Engineer: The target is a carboxymuconolactone decarboxylase family protein from Mucilaginibacter.

Target sequence: MKTTFEIKKREEVSVADQAVYNSATNQLGFVPNMYGVIANSEFALSRYVKAEFGKSSLTTKEQEVINIVVSGVNACRYCTAFHYNYLQKLGLGSDQLAEIRKGSALFNPKLDALVKFTKNIVEKRGHIDGELVDNLIDAGYSKGAVIDTILLINLRGVTNYMHAALGEFEIDFPLAPDLI

Starting minibinder: DDDDLDDDDDKANALMRDALFMFLDIIEENDLSEEEAKRLLDRLDDFYARPEDFKNEEEVEEFLEEFFQ

Here is the predicted structure of the unmutated complex.
Amino acid sequence: MKTTFEIKKREEVSVADQAVYNSATNQLGFVPNMYGVIANSEFALSRYVKAEFGKSSLTTKEQEVINIVVSGVNACRYCTAFHYNYLQKLGLGSDQLAEIRKGSALFNPKLDALVKFTKNIVEKRGHIDGELVDNLIDAGYSKGAVIDTILLINLRGVTNYMHAALGEFEIDFPLAPDLI
Amino acid sequence: DDDDLDDDDDKANALMRDALFMFLDIIEENDLSEEEAKRLLDRLDDFYARPEDFKNEEEVEEFLEEFFQ
Repeated sequence: MKTTFEIKKREEVSVADQAVYNSATNQLGFVPNMYGVIANSEFALSRYVKAEFGKSSLTTKEQEVINIVVSGVNACRYCTAFHYNYLQKLGLGSDQLAEIRKGSALFNPKLDALVKFTKNIVEKRGHIDGELVDNLIDAGYSKGAVIDTILLINLRGVTNYMHAALGEFEIDFPLAPDLI
Repeated sequence: DDDDLDDDDDKANALMRDALFMFLDIIEENDLSEEEAKRLLDRLDDFYARPEDFKNEEEVEEFLEEFFQ
């Protein structure tokens, strides 16, 4: 690919995107390189952030489990590294994370249903057996949570695709361990 | 449930997210000049410098909207 996508500096982006950068610095201590790449569009970053971080019926832990499952199926090393590190901060151990990345969470039946649903949605592009929807409901998720899950799966795909398609720009946090 | 990132941390993060969304909505809904937008950004940054000074979303909204008073 001859075209390059710069990691836009704070001074190079709109005031709206500067606000997003400032929020990220406050929350994470830095601006992720992913945001700098998205900011090559005047409009995309603020729209993405409003969708991604809007209110949800899912807990932070559940959202991050979805994020790492989607990122694994889509083979996004950037997003896998980010969400692995965040899940560790949320208290998941390396054995639990390895299990989730392999497509199950047998240590927690409610999360197990979520992991399996998420993996199948991404792999099959939404063309799943209806039993997987019933399994989420039976595990205690509302219909609203099913919708919130599908929304997040696709929002994660946005950043997965950005990294895979636009030159696999530098990953600015520790890598996730290899799965062997 | 002894998470280091418990429900109180989630509430603080939610307030910071809500402040960002209020800012973005104000920018979208008003025809601010670049200078006006930068002044509003400075107010958002003042919130981020001391988020503990704000009890809830209503206080943050009032703080940002004082810009228009």

Analyst: None of these binders has been made or tested; all structures and binding effects are predictions.

Engineer: Would Asp4→Ile, in the binder's N-terminal loop, change how it binds?

Analyst: No, predicted binding is essentially unchanged, so the starting design remains the parent. Asp4 has no stable partner, while isoleucine reaches target Leu92, but this hydrophobic contact brings no evident benefit.

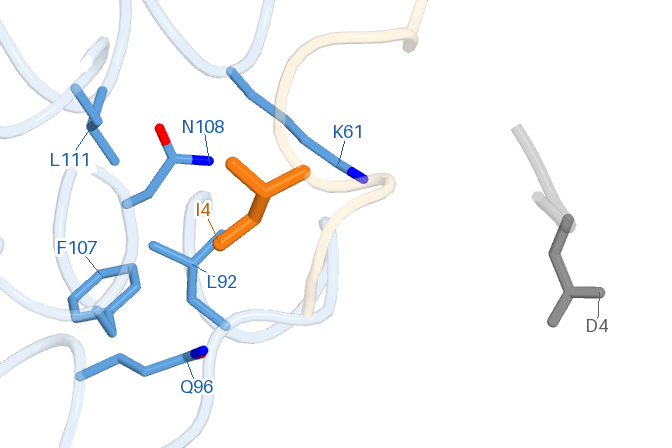
Asp4→Ile near target Leu92 and Phe107, with the old binder overlaid on the new pose, the old side chain gray, the new orange and target residues blue. Dashes in these pictures mark polar contacts in a single prediction; only those that persist from model to model count as bonds in the text.

Engineer: Would you expect Arg17→Asn, in helix 1, to help engagement?

Analyst: Yes, it should help, and this mutant becomes the parent. Arginine lies against target Phe53 and hydrogen-bonds to its backbone; asparagine bonds to target Gln27 instead. A short, neutral amide may suit this spot better.

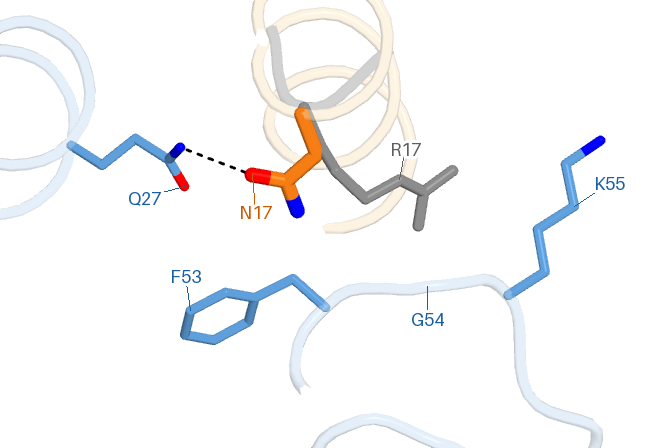
Arg17→Asn with target Gln27 and Phe53.

Engineer: Should the Phe23→Asp mutant, in helix 1, bind worse than the parent?

Analyst: Yes, it is predicted to bind far worse. The ring covers target Val15 and Ala19, whereas aspartate makes no lasting contact. A carboxylate is probably a poor match for that nonpolar patch.

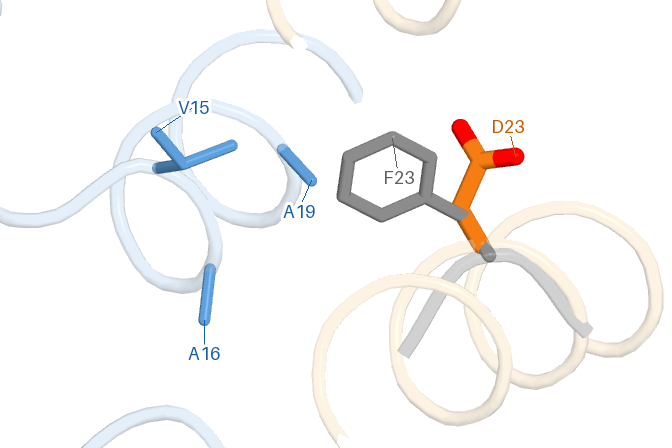
Phe23→Asp with target Val15, Ala16 and Ala19.

Engineer: Would Leu20→Phe in helix 1, with Tyr48→Ile in helix 2, alter binding?

Analyst: Yes, modelled binding is much weaker. Binder position 20 trades target Ser23 for Val49. Position 48 loses target Asn22 and its hydrogen bond to Ser23, keeping only Asn26. Either added bulk at 20 or the missing ring at 48 could be responsible.

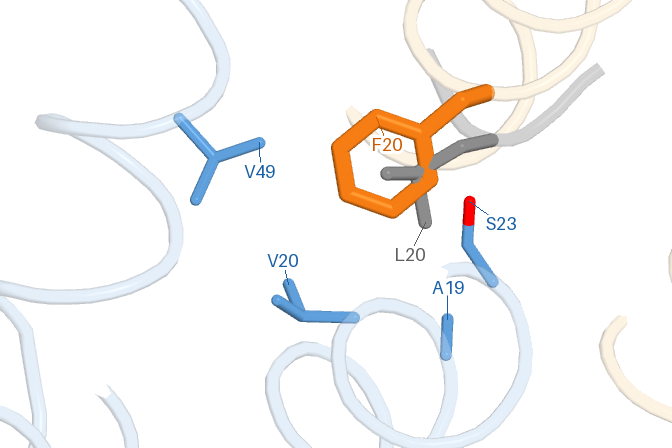
Leu20→Phe with target Ala19, Val20, Ser23 and Val49.

Engineer: Would the loop substitution Asp4→Ile help alongside Phe21→Leu in helix 1?

Analyst: Yes, the pair should help, and both carry forward. Ile4 now meets target Leu92, Phe107 and Asn108. Leu21 keeps target Lys50 and Phe53 but gives up Val49 and Gly54. Ile4's earlier neutrality hints that the smaller leucine matters, but the parent differs, so credit is uncertain.

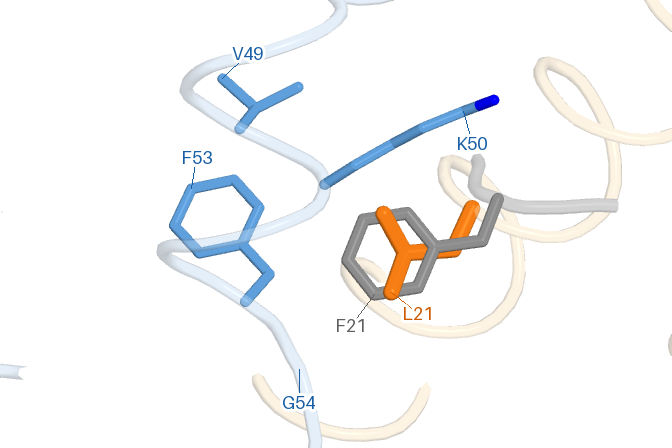
Phe21→Leu with target Val49, Lys50, Phe53 and Gly54.

Engineer: Should Asp10→Gln in helix 1, plus Ala37→Gln in helix 2, weaken binding?

Analyst: No, predicted binding improves, making this the parent. Asp10 only grazes target Tyr86, whereas Gln10 rests against target Leu90; position 37 stays on target Val15. Binder Leu5 also gains a backbone hydrogen bond with target Lys89. A better-seated loop may contribute, though neither substitution is isolated.

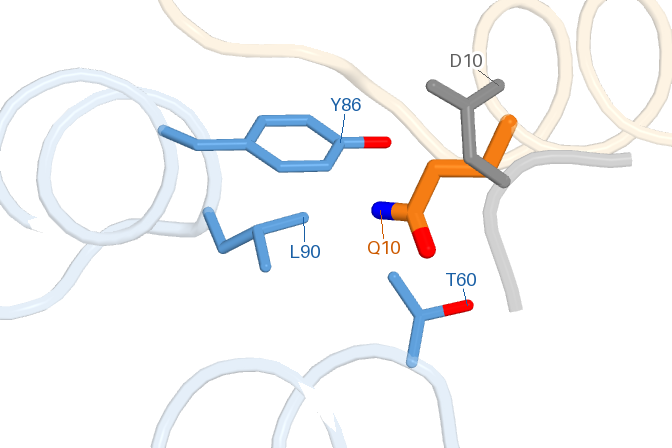
Asp10→Gln with target Thr60, Tyr86 and Leu90.

Engineer: Would Leu21→Asn with Tyr48→Lys make any difference?

Analyst: Yes, binding is predicted to be far weaker. Asn21 hydrogen-bonds to the target backbone at Lys50 and Phe53 but loses leucine's packing against Phe53. Lys48 retains only target Ser23. The new bonds apparently cannot make up for the lost packing.

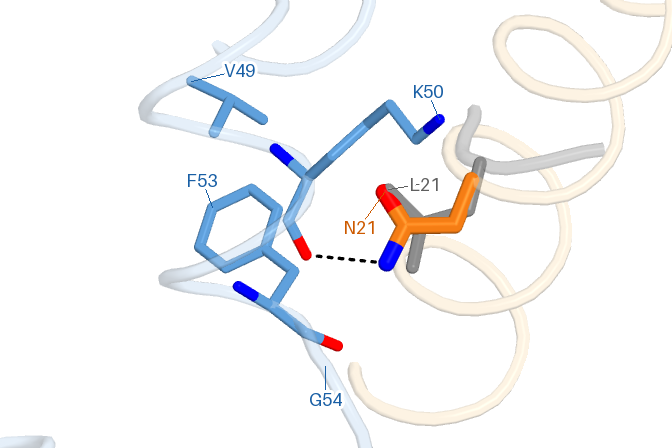
Leu21→Asn with target Lys50 and Phe53.

Engineer: Would you expect Glu28→Asp in helix 1 and Leu41→His in helix 2 to help?

Analyst: No, they should hinder engagement. Asp28 preserves the salt bridge to target Lys50. Leu41 lies against target Val15 and Ala19; histidine keeps Ala19, adds Gln18 and hydrogen-bonds to Val15's backbone. Polarity on this patch may cost something, as may the shorter acid.

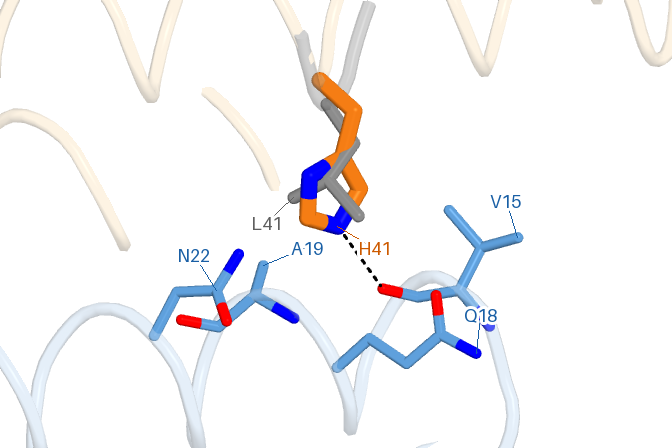
Leu41→His with target Val15, Gln18 and Ala19.

Engineer: Should the helix 2 mutant with Glu34→Ala and Asp45→Lys bind worse?

Analyst: Yes, far worse in the predictions. Ala34 loses only a marginal contact with target Val15, while Lys45 forfeits the hydrogen bond to target Asn22. That bond seems the likelier cause, though both substitutions also remove negative charge.

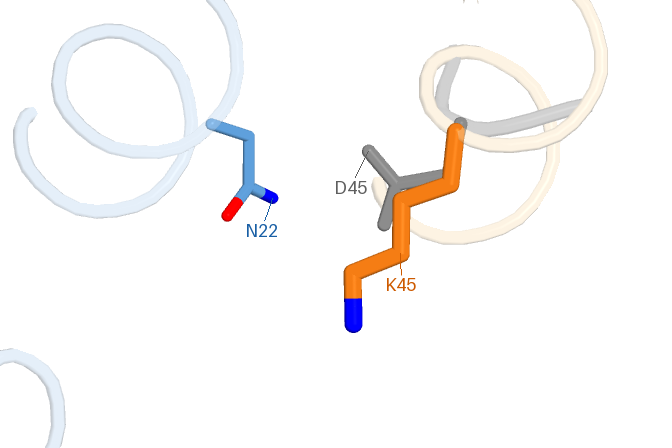
Asp45→Lys with target Asn22.

Engineer: Would Asn17→Ile and Glu28→Asn, both in helix 1, change binding?

Analyst: Yes, computed binding weakens. Ile17 still touches target Phe53 but cannot hydrogen-bond to Gln27, and Asn28 loses the salt bridge to target Lys50. Either missing polar interaction could explain it.

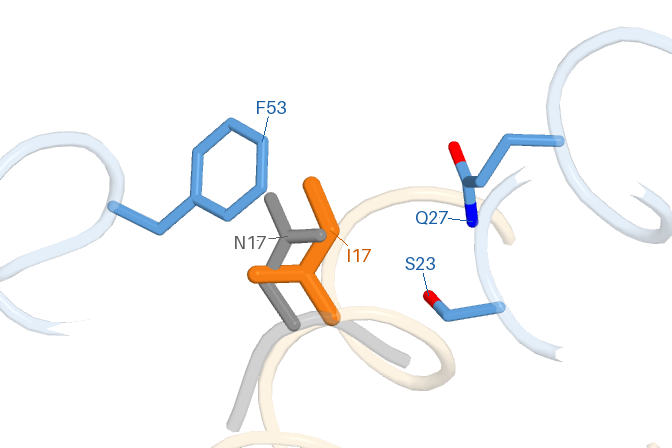
Asn17→Ile with target Gln27 and Phe53.

Engineer: Would Arg39→Glu, in helix 2, help engagement?

Analyst: No, predicted engagement seems unaffected, so the parent stays. Neither side chain contacts the target consistently, which probably explains why reversing the charge is tolerated.

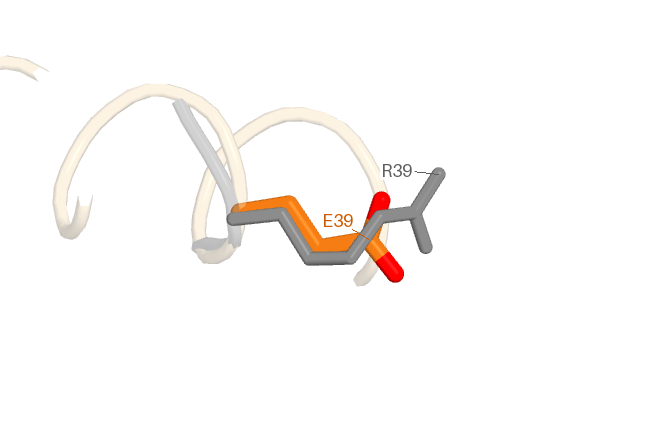
Arg39→Glu, with no target residue close enough to draw.

Engineer: Should Leu5→Phe in the loop, with Glu28→Ile, bind worse than the parent?

Analyst: Yes, a large drop is predicted. Leu5 nestles against target Tyr86 and Lys89; phenylalanine meets target Lys61 instead, without the backbone bond to Lys89. Ile28 cannot form the salt bridge to target Lys50. Both losses plausibly contribute.

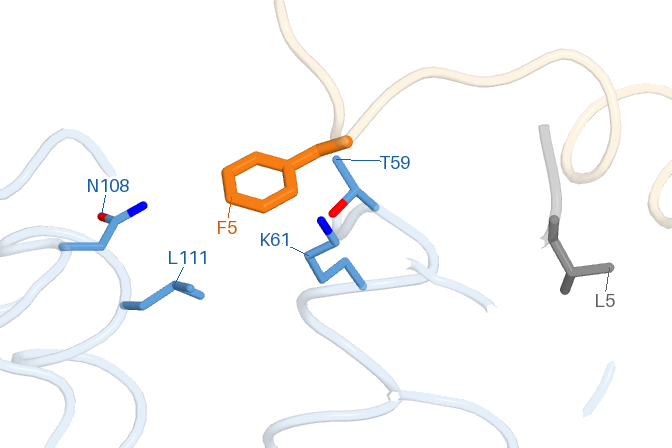
Leu5→Phe near target Thr59 and Lys61, with the old binder overlaid on the new pose.

Engineer: Would Leu20→Ile with Leu21→Met bind any differently?

Analyst: Yes, more weakly, by prediction. Both helix 1 positions keep their target partners, so their contacts don't explain it. Elsewhere the binder gains contact with target Gln18 but loses some with Asn22, Gln27 and Lys89, perhaps reflecting a shifted fit.

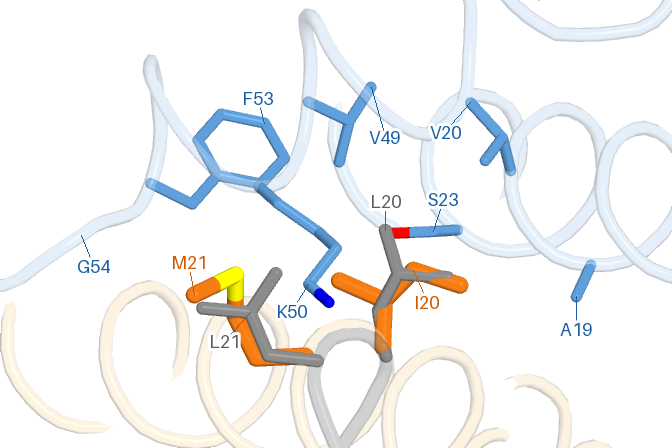
Leu20→Ile and Leu21→Met with target Ala19, Val20, Lys50 and Phe53.

Engineer: Would you expect Leu20→Arg to help?

Analyst: No, it should hinder engagement severely. Leucine sits among target Ala19, Val20, Ser23 and Phe53, while the mutant cannot be placed reliably on the target. This largely hydrophobic site probably cannot accommodate a long, charged side chain.

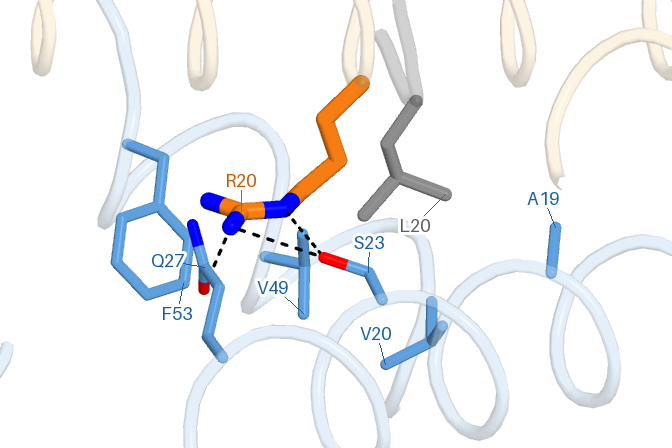
Leu20→Arg with target Ala19, Val20, Ser23 and Phe53.

Engineer: Should Asn13→Ser in helix 1, with Tyr48→Lys, weaken binding?

Analyst: Yes, expected binding falls sharply. Contact between position 13 and target Gln27 fades, and Lys48 only skims target Asn22, Ser23 and Asn26, which tyrosine covers. The binder's loop also releases target Tyr86 and Lys89. Both Lys48 mutants fare badly, implicating the lost ring without isolating it.

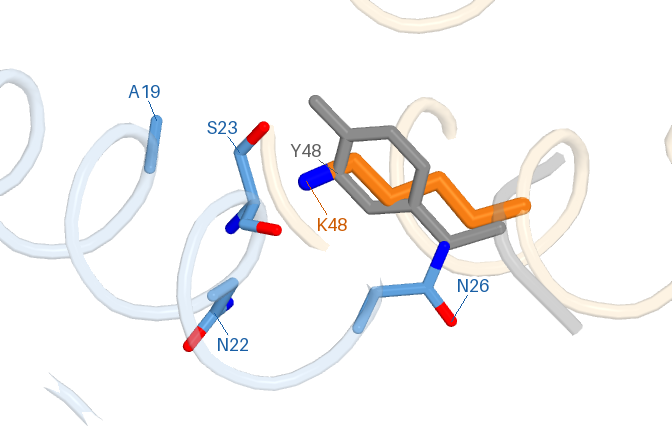
Tyr48→Lys with target Asn22, Ser23 and Asn26.

Engineer: Would Asn13→Glu, with Leu44→Ile in helix 2, alter binding?

Analyst: Yes, modelled binding is weaker. Glu13 leaves target Gln27 to hydrogen-bond with Tyr86. Ile44 loosens contact with target Ala19, which binder Phe23 and Leu41 also lose. Poorer coverage there may outweigh the new bond.

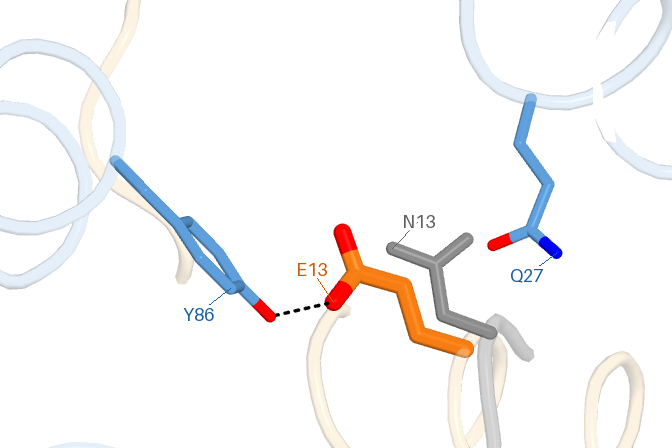
Asn13→Glu with target Gln27 and Tyr86.

Engineer: Would Met16→His in helix 1, with Asp45→Ser, help engagement?

Analyst: No, they are predicted to hinder it greatly. His16 keeps methionine's contacts with target Asn26 and Gln27 and adds hydrogen bonds to Ser23 and Asn26. However, Ser45 loses the bond to target Asn22, and the binder's loop leaves target Tyr86 and Lys89. Those losses may dominate.

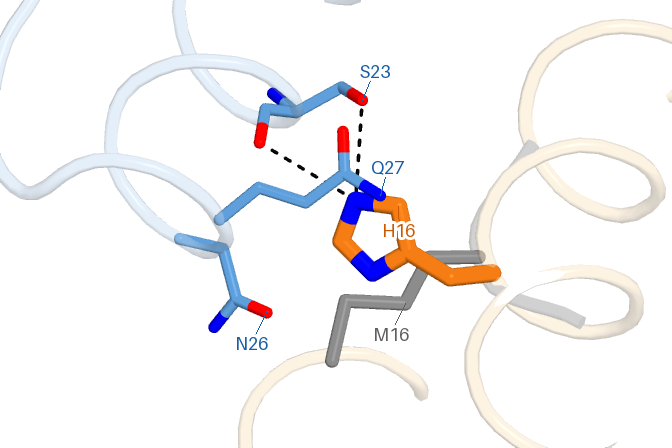
Met16→His with target Ser23, Asn26 and Gln27.

Engineer: Should Tyr48→Phe, with Glu52→Lys in the loop after helix 2, bind worse than the parent?

Analyst: No, it is predicted to bind better, and both are kept. Phe48 covers target Asn22, Ser23 and Asn26 as tyrosine does, suggesting the hydroxyl is dispensable. Position 52 has no stable target partner either way, so the contacts leave the gain unexplained.

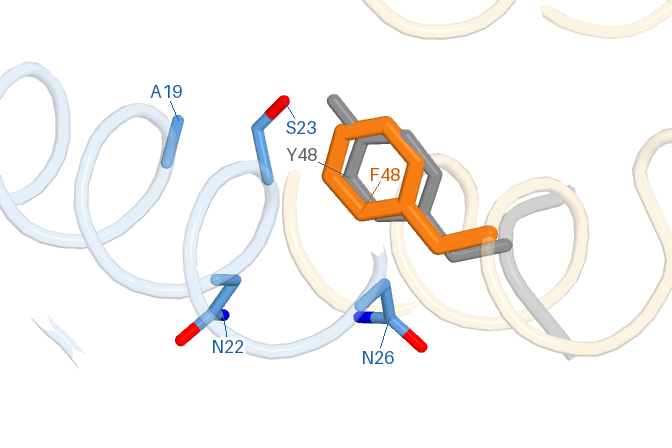
Tyr48→Phe with target Asn22, Ser23 and Asn26.

Engineer: Which design is best overall?

Analyst: That mutant, carrying Asp4→Ile, Asp10→Gln, Arg17→Asn, Phe21→Leu, Ala37→Gln, Tyr48→Phe and Glu52→Lys. It is predicted to bind far better than the start, with a confidently modelled interface.

Final sequence: DDDILDDDDQKANALMNDALLMFLDIIEENDLSEEEQKRLLDRLDDFFARPKDFKNEEEVEEFLEEFFQ

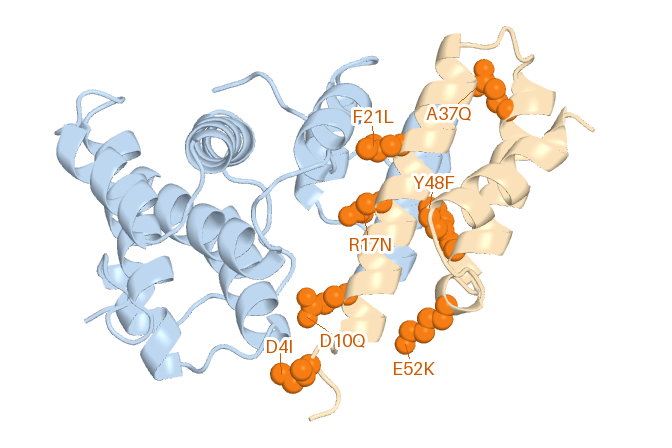
The final complex, with the target pale blue, the binder pale orange and side chains that differ from the start as orange spheres.

Engineer: What does this target want from a binder?

Analyst: The predictions favor a hydrophobic center: binder Leu20 against target Ala19, Val20 and Phe53, binder Leu21 against target Lys50 and Phe53, and binder Phe23 and Leu41 over the target's Val15–Ala19 patch. An aromatic ring at binder position 48 suits target Asn22, Ser23 and Asn26.

Around that center, they favor an amide at binder position 17 for target Gln27, aspartate at 45 for target Asn22, and acids at 25 and 28 for target Lys50. In the loop, Leu5 holds its backbone against target Lys89.

They most clearly disfavor arginine at 20 and aspartate at 23. Paired substitutions also argue, less directly, against polar residues at 21 or 41, removing the ring at 48, or losing the acids at 28 and 45. An extra hydrogen bond is not expected to help reliably when hydrophobic packing is lost along the way.